Designing a minibinder for a Salibacterium post-transcriptional regulator

Target, the post-transcriptional regulator or possibly one domain of it: MNAFKEQWIKYKIAEMRPEDILQYARVFGVPMMPEEAAVILHVVQTHSWSIDDASTHQPVFNAIQKNVSPETFQAVKQLYHQYMT

Starting binder: NEEEFEEEIRLARKILEAIFEEARENGVSESQIEKMRELRRRVMRFVEEEEEGEGDEEEKKRRIDIALFALALLLQIMLDKALDEQKKKN

Backbone model:
Amino acid sequence: MNAFKEQWIKYKIAEMRPEDILQYARVFGVPMMPEEAAVILHVVQTHSWSIDDASTHQPVFNAIQKNVSPETFQAVKQLYHQYMT
Amino acid sequence: NEEEFEEEIRLARKILEAIFEEARENGVSESQIEKMRELRRRVMRFVEEEEEGEGDEEEKKRRIDIALFALALLLQIMLDKALDEQKKKN
Repeated sequence: MNAFKEQWIKYKIAEMRPEDILQYARVFGVPMMPEEAAVILHVVQTHSWSIDDASTHQPVFNAIQKNVSPETFQAVKQLYHQYMT
Repeated sequence: NEEEFEEEIRLARKILEAIFEEARENGVSESQIEKMRELRRRVMRFVEEEEEGEGDEEEKKRRIDIALFALALLLQIMLDKALDEQKKKN
């Protein structure tokens, strides 16, 4: 992915709101509290990560895991395995 | 503003079409394409409900734009993985 694509992603994520995270959680049947959605968005906005570099993804997942319920995190992991593997 | 969201929505729809066209052109399996279609159907159901729902039209278009962006991002990730897996088999 080139630098233009990375800038576009950053721009769109900066415009996101916690309720957008909640809406996607509802679409996929993931249990999530409003404060959990806000933490997830904050982690995504503040961590240094790249869509093309999987080694940058684990610190983001670790931060999310520390801040959401085990049930929420387990559901997120299950969706990741269902669609991304 | 509402016009900007409409333009971004139109772009996102074109990107979604291009992703599926690239998958077919590069021989991505029908089972993988069906997984991508399933993801699109789930998100498009939300988009349709949003279009029919009550509320401010500018906010509805903002939410639709963001939903289509996230869908395009997820589908692009799925496509990139599928293409990488084909390279490893070859």

Every structure and outcome here is predicted by a model, and none has been checked by experiment.

Binder I66, in helix 3, rests against the target's M16 and D20. Might the I66->M variant be expected to bind more poorly?

Result: No, it should bind better, and it becomes the template, the best design so far and the basis for further mutations. Methionine adds target K12 and E15 to its neighbours and makes a backbone hydrogen bond to Y24. Its longer, flexible chain probably fits this surface more closely.

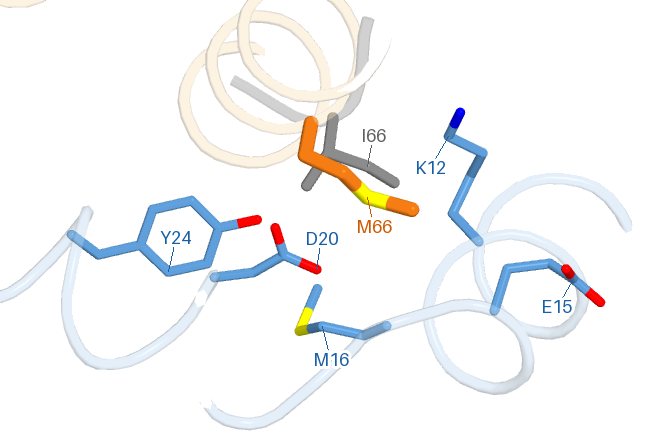
I66->M beside target K12, E15, M16, D20 and Y24, with the old side chain gray, the new one orange and the target blue. In every panel, a dashed line is a polar contact in that particular model; the text follows the consensus of the predictions, so the two can differ.

Binder L39 and R42, in helix 2, meet target F28, while M66 and F69 lie against target K12 and M16. If L39->P + R42->Y + M66->E + F69->L were made, would the binder lose grip?

Result: Yes, its predicted grip loosens greatly, and the template stays. No reliable binding arrangement emerges. A charge at the snug position 66 is a plausible culprit, but no mutation is isolated.

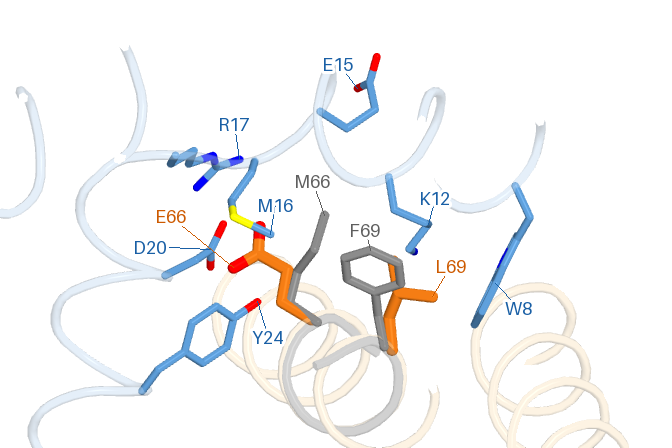
M66->E and F69->L laid onto the template's pose, near target W8, K12, M16 and Y24.

Binder E22 grazes target K5, L39 and R42 contact F28, and R62 forms a salt bridge with D20. Should one worry about E22->F + L39->R + R42->K + R62->L?

Result: Yes, binding is predicted to be far worse, and the set is dropped. The model cannot place the binder with confidence. Losing the salt bridge or pushing a charge against the target's aromatic rings could each contribute.

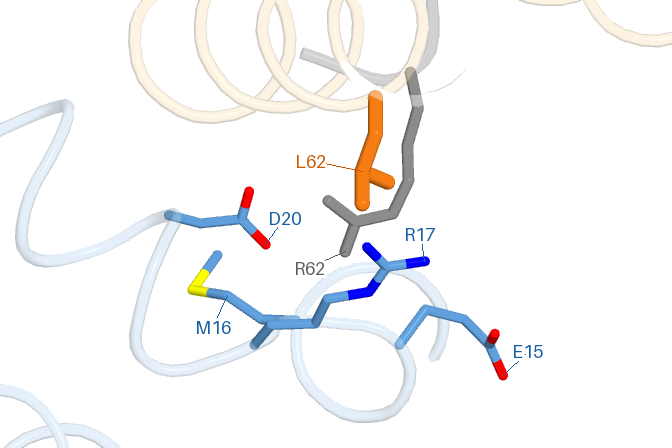
R62->L superimposed on the template's pose, with target E15, M16, R17 and D20.

Binder F69 nestles among the target's W8, I9, K12, I13 and M16. Does F69->E compromise recognition?

Result: Yes, modelled recognition suffers badly, so F69 stays. Glutamate pairs with target K12, but the binder shifts and its E8 and D65 lose their salt bridges to that lysine. This largely hydrophobic patch probably needs nonpolar cover.

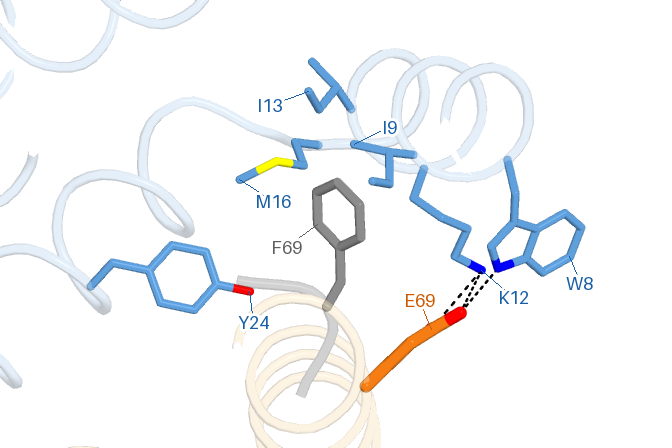
F69->E among target W8, I9, K12, I13, M16 and Y24.

Binder D80, late in helix 3, just brushes target D52. Is D80->N likely to make the binder stickier?

Result: Yes, it is predicted to be stickier, and N80 joins M66 in the template. Asparagine hydrogen-bonds to target D52 and the backbone of I51. Replacing an acid with an amide probably removes repulsion while supplying a hydrogen-bond donor.

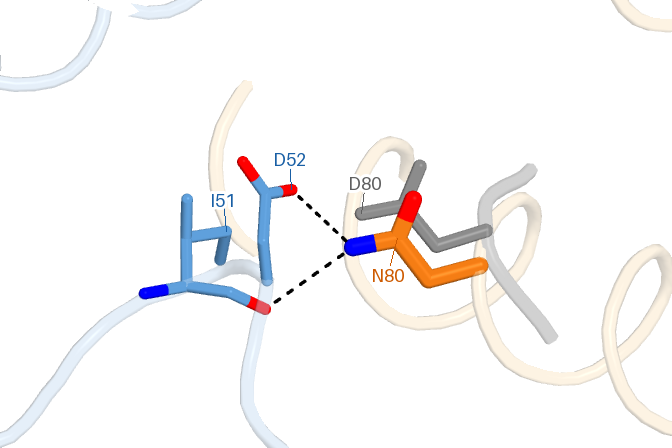
D80->N next to target I51 and D52.

Binder E59, early in helix 3, forms a salt bridge with target R17. Does E59->D tend to improve or spoil binding?

Result: It seems to do neither in the model, and E59 is retained. The shorter aspartate makes no lasting target contact, suggesting that this bridge contributes little.

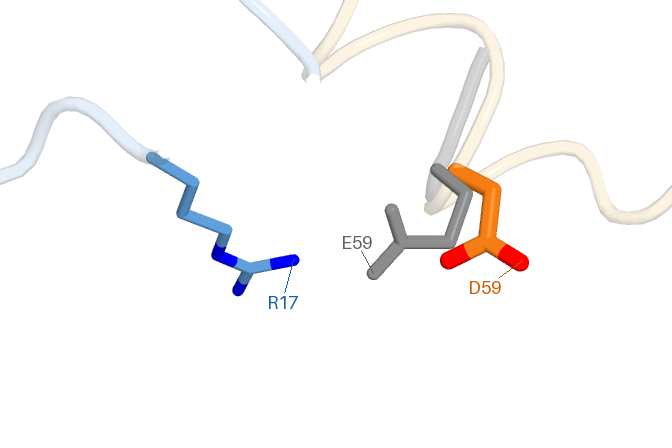
E59->D with target R17.

Binder A70, midway along helix 3, sits against target Y24. Might A70->L be expected to bind more poorly?

Result: No, binding should be similar, so the template stands. Leucine also reaches target M16, but binder R42 loses its hydrogen bonds to the target backbone. The gains and losses may cancel.

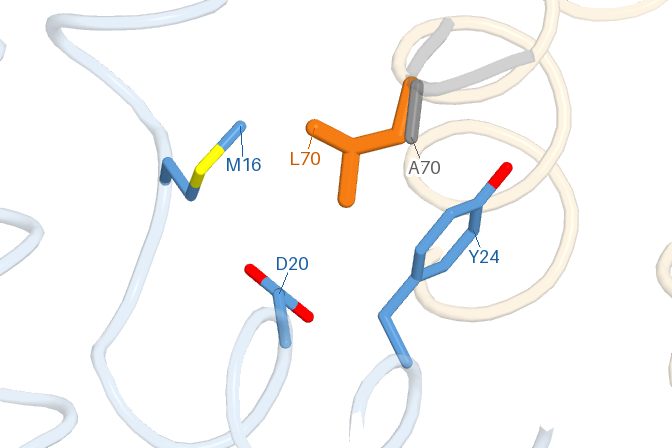
A70->L near target M16, D20 and Y24.

Binder E4 skims target Y11, R42 hydrogen-bonds to V27, F28 and Y83, I77 touches I51 and M84, and N80 bonds to I51 and D52. Would E4->K + R42->N + I77->V + N80->K loosen the grip?

Result: Yes, a looser grip is predicted, and none is kept. K4 gains a salt bridge to target E15 and V77 keeps the same neighbours, but N42 disengages and K80 merely leans on D52. The lost hydrogen bonds may explain the decline, though their shares are unknown.

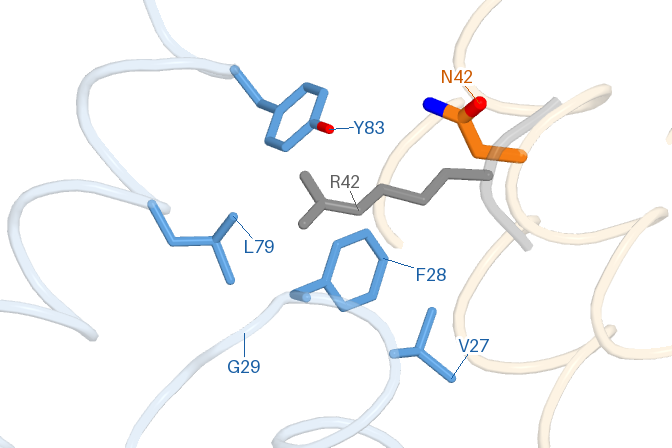
R42->N with target V27, F28, G29, L79 and Y83.

Binder M66 lies along target K12, E15, M16 and D20. Is there reason to fear that M66->W will harm binding?

Result: Yes, binding is predicted to worsen sharply, so methionine stays. Tryptophan touches the same residues but lacks the backbone hydrogen bond to target Y24, and binder L74 leaves F28. The rigid ring is probably too bulky for helix 3 to seat well.

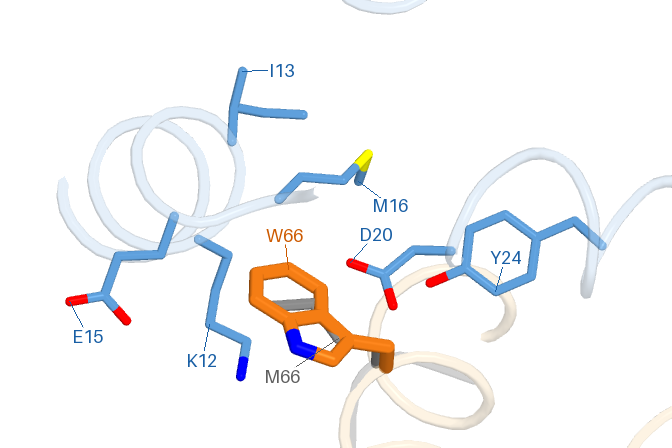
M66->W amid target K12, I13, E15, M16, D20 and Y24.

In binder helix 3, D65 pairs with target K12, L73 contacts I9, W49 and I51, L74 contacts F28 and M84, and I77 meets I51 and M84. Does D65->N + L73->F + L74->F + I77->F compromise recognition?

Result: Yes, computed recognition is poorer, and the template is unchanged. N65 gives up the salt bridge, F73 keeps the same partners, F74 hardly reaches target F28, and F77 trades I51 for H57 and Y80. Crowding or the lost charge could be responsible.

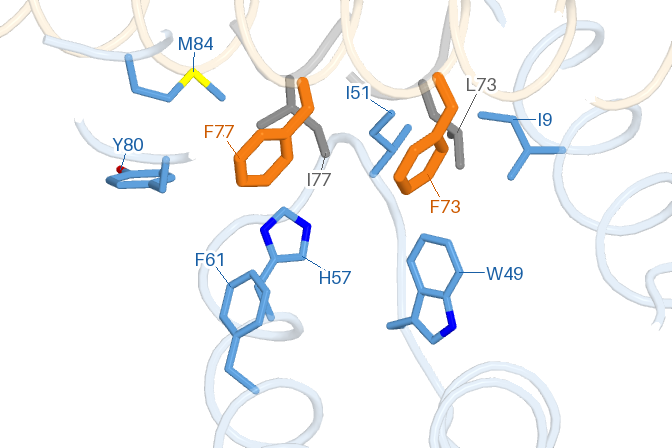
I77->F and L73->F near target I9, W49, I51, H57, Y80 and M84.

Binder A70 presents just a methyl group to target Y24. Is A70->W likely to make the binder stickier?

Result: No, it is expected to be less sticky, and alanine remains. Tryptophan extends to target F28, but binder R42 and R62 each lose a hydrogen bond to the target backbone. The site apparently accommodates leucine more easily than a large ring.

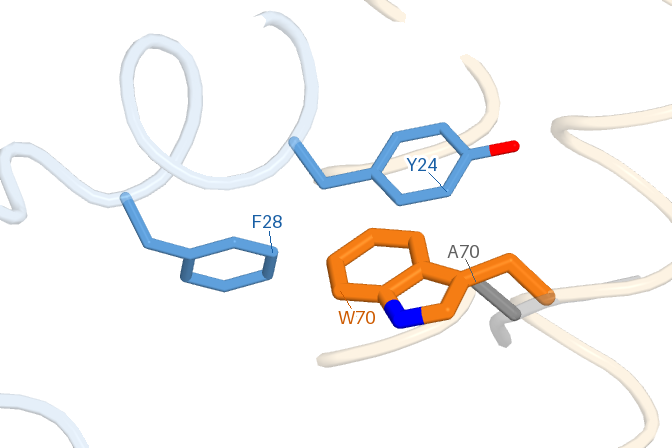
A70->W against target Y24 and F28.

Binder I15, in helix 1, leans on target W8. Would I15->T improve binding or spoil it?

Result: Neither, by prediction, so the template holds. The smaller, polar threonine no longer touches the target consistently, which suggests that isoleucine's contact is dispensable.

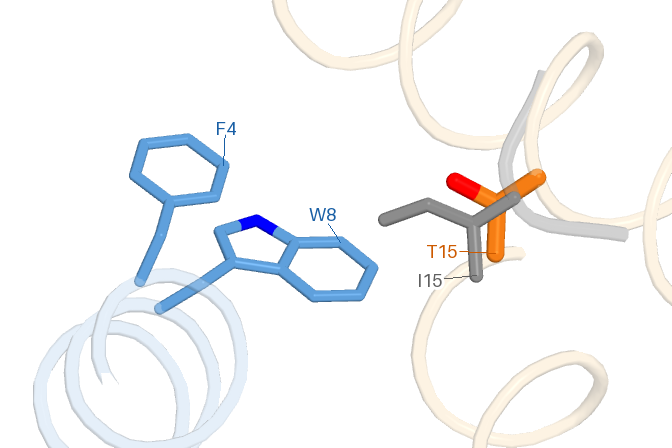
I15->T with target F4 and W8.

Binder E4 lies near target Y11, E8 bonds to Y11 and K12, A12 grazes W8, and L74 touches F28 and M84. Might E4->D + E8->L + A12->L + L74->V bind more poorly?

Result: No, predicted binding is similar, and the set is not adopted. D4 and L8 have no stable target partners, and V74 retains only M84. Closer packing of L12 on target W8 may offset these losses.

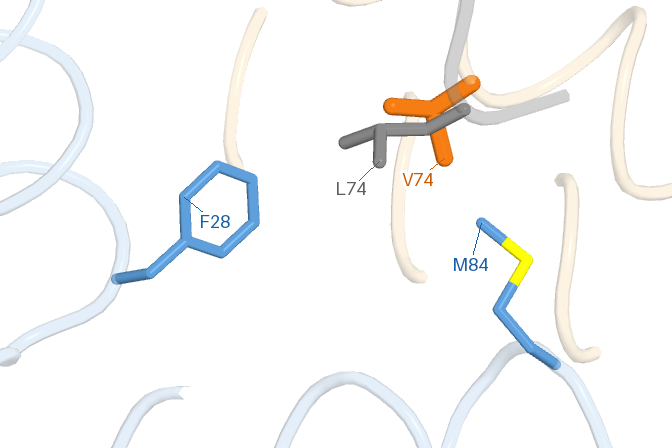
L74->V beside target F28 and M84.

Binder F46, in helix 2, covers target Q23 and V27. If F46->Y were made, would the binder lose grip?

Result: No, its modelled grip is about the same, and F46 stays. Tyrosine keeps the packing and adds a hydrogen bond to target Q23, which may simply replace one to water.

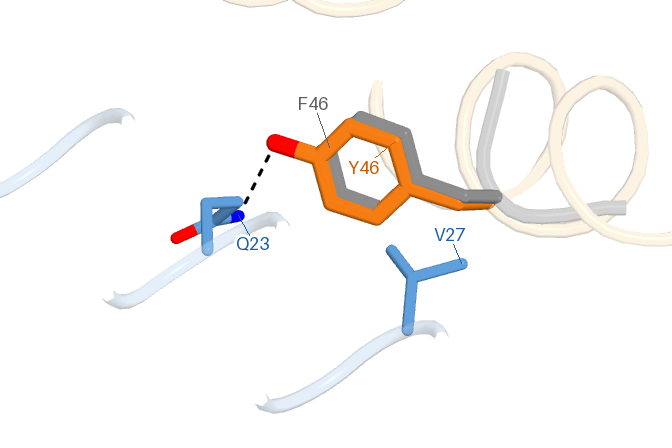
F46->Y alongside target Q23 and V27.

With binder F46 still resting on target Q23 and V27, should F46->W be a worry?

Result: No, it seems to leave predicted binding alone, and the template stands. Tryptophan also reaches target Y24, while binder R63 leaves Q23. This position appears to accept different aromatic rings equally.

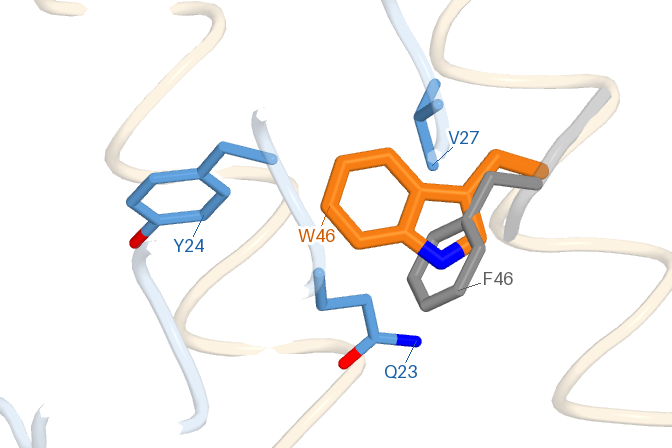
F46->W with target Q23, Y24 and V27.

Binder E59 offers its negative charge to target R17. Does E59->R compromise recognition?

Result: No, recognition is essentially unaffected in the model, and E59 is kept. Arginine finds no lasting target partner. It can probably turn toward solvent, and the salt bridge again looks optional.

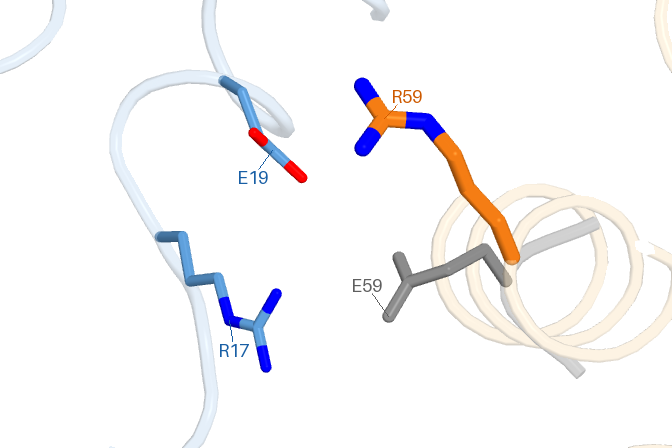
E59->R near target R17 and E19.

Binder R42 bonds to target V27, F28 and Y83, R63 touches Q23, A70 meets Y24, and L73 contacts I9, W49 and I51. Is R42->Y + R63->V + A70->L + L73->F likely to be stickier?

Result: No, predicted stickiness hardly changes, so none carries forward. Y42 lies against target V27 and F28 and keeps the hydrogen bond to V27's backbone, perhaps standing in for arginine. V63 scarcely reaches Q23, while L70 and F73 keep the old partners.

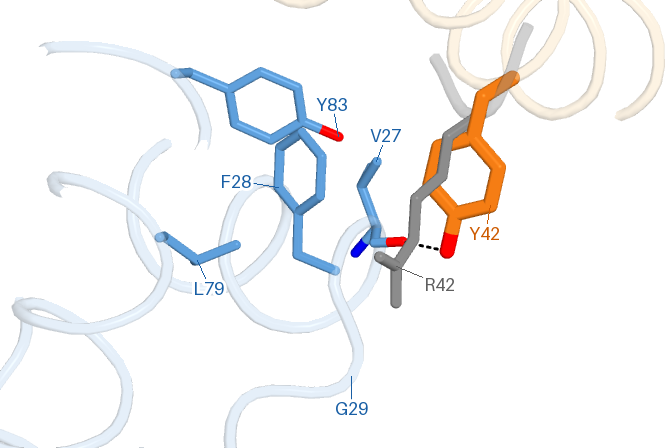
R42->Y with target V27, F28, G29, L79 and Y83.

Binder K81, toward the end of helix 3, rests on target M84. Does K81->I tend to improve or spoil binding?

Result: The prediction shows neither, and K81 remains. Isoleucine makes the same contact, which lysine's hydrocarbon stem probably supplies well enough.

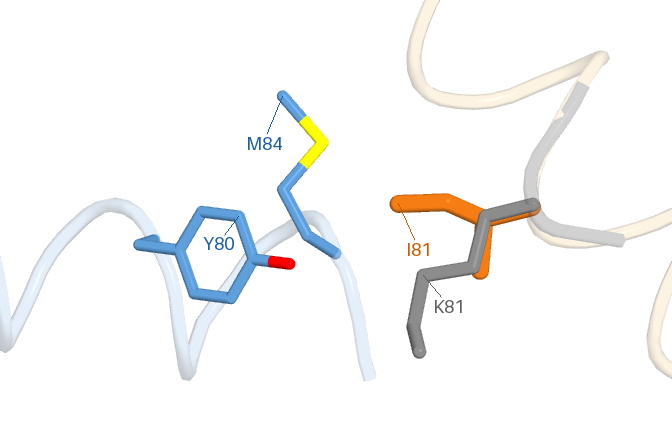
K81->I beside target Y80 and M84.

Binder I15 touches target W8, L39 meets F28 and Y83, F69 sits in the patch around W8 and M16, and I77 contacts I51 and M84. Might I15->F + L39->P + F69->V + I77->M be expected to bind more poorly?

Result: No, it should bind better, and it becomes the template. F15 spreads over target K5, W8 and I9, while the smaller V69 keeps W8, K12 and M16, so the two may share the hydrophobic patch. P39 retains leucine's partners, M77 exchanges I51 for Y80, and binder E22 gains a salt bridge to K5. No single mutation can be credited.

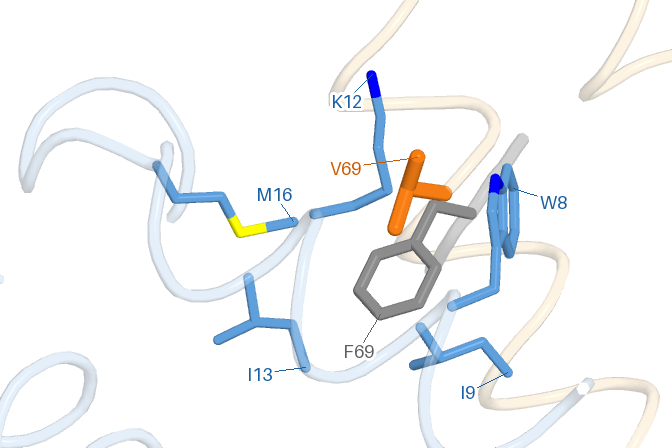
F69->V among target W8, I9, K12, I13 and M16.

The best design overall carries I15->F + L39->P + I66->M + F69->V + I77->M + D80->N. It is predicted to bind far better than the start, with a confidently modelled interface.

Final binder: NEEEFEEEIRLARKFLEAIFEEARENGVSESQIEKMREPRRRVMRFVEEEEEGEGDEEEKKRRIDMALVALALLLQMMLNKALDEQKKKN

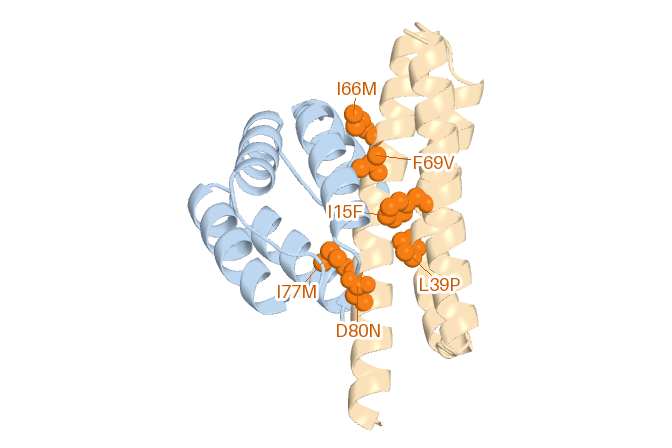
The final complex, with the target pale blue, the binder pale orange and side chains that differ from the start as orange spheres.

The predictions favor a hydrophobic face on helix 3, supported by the other two helices. Binder position 66 does best with flexible methionine against target E15, M16 and D20. Position 69 wants a nonpolar side chain at W8 and M16, either phenylalanine or valine accompanied by F15 and the other mutations made with it. Alanine or leucine suits position 70 beside Y24. Binder L73, L74, M77 and M78 cover the target's I51, Y80, Y83 and M84, while P39, R42 and an aromatic residue at 46 cover Q23, V27 and F28.

Among polar positions, the predictions favor asparagine over aspartate at binder position 80 near target D52, although its hydrogen bonds are not evident in the final model. Binder R62 and D65 keep their salt bridges to target D20 and K12, but neither was tested alone. Positions 59 and 81 appear tolerant. The choices to avoid are glutamate at 69 and tryptophan at 66 or 70, since a new salt bridge or a bigger ring can cost more in fit than it gains.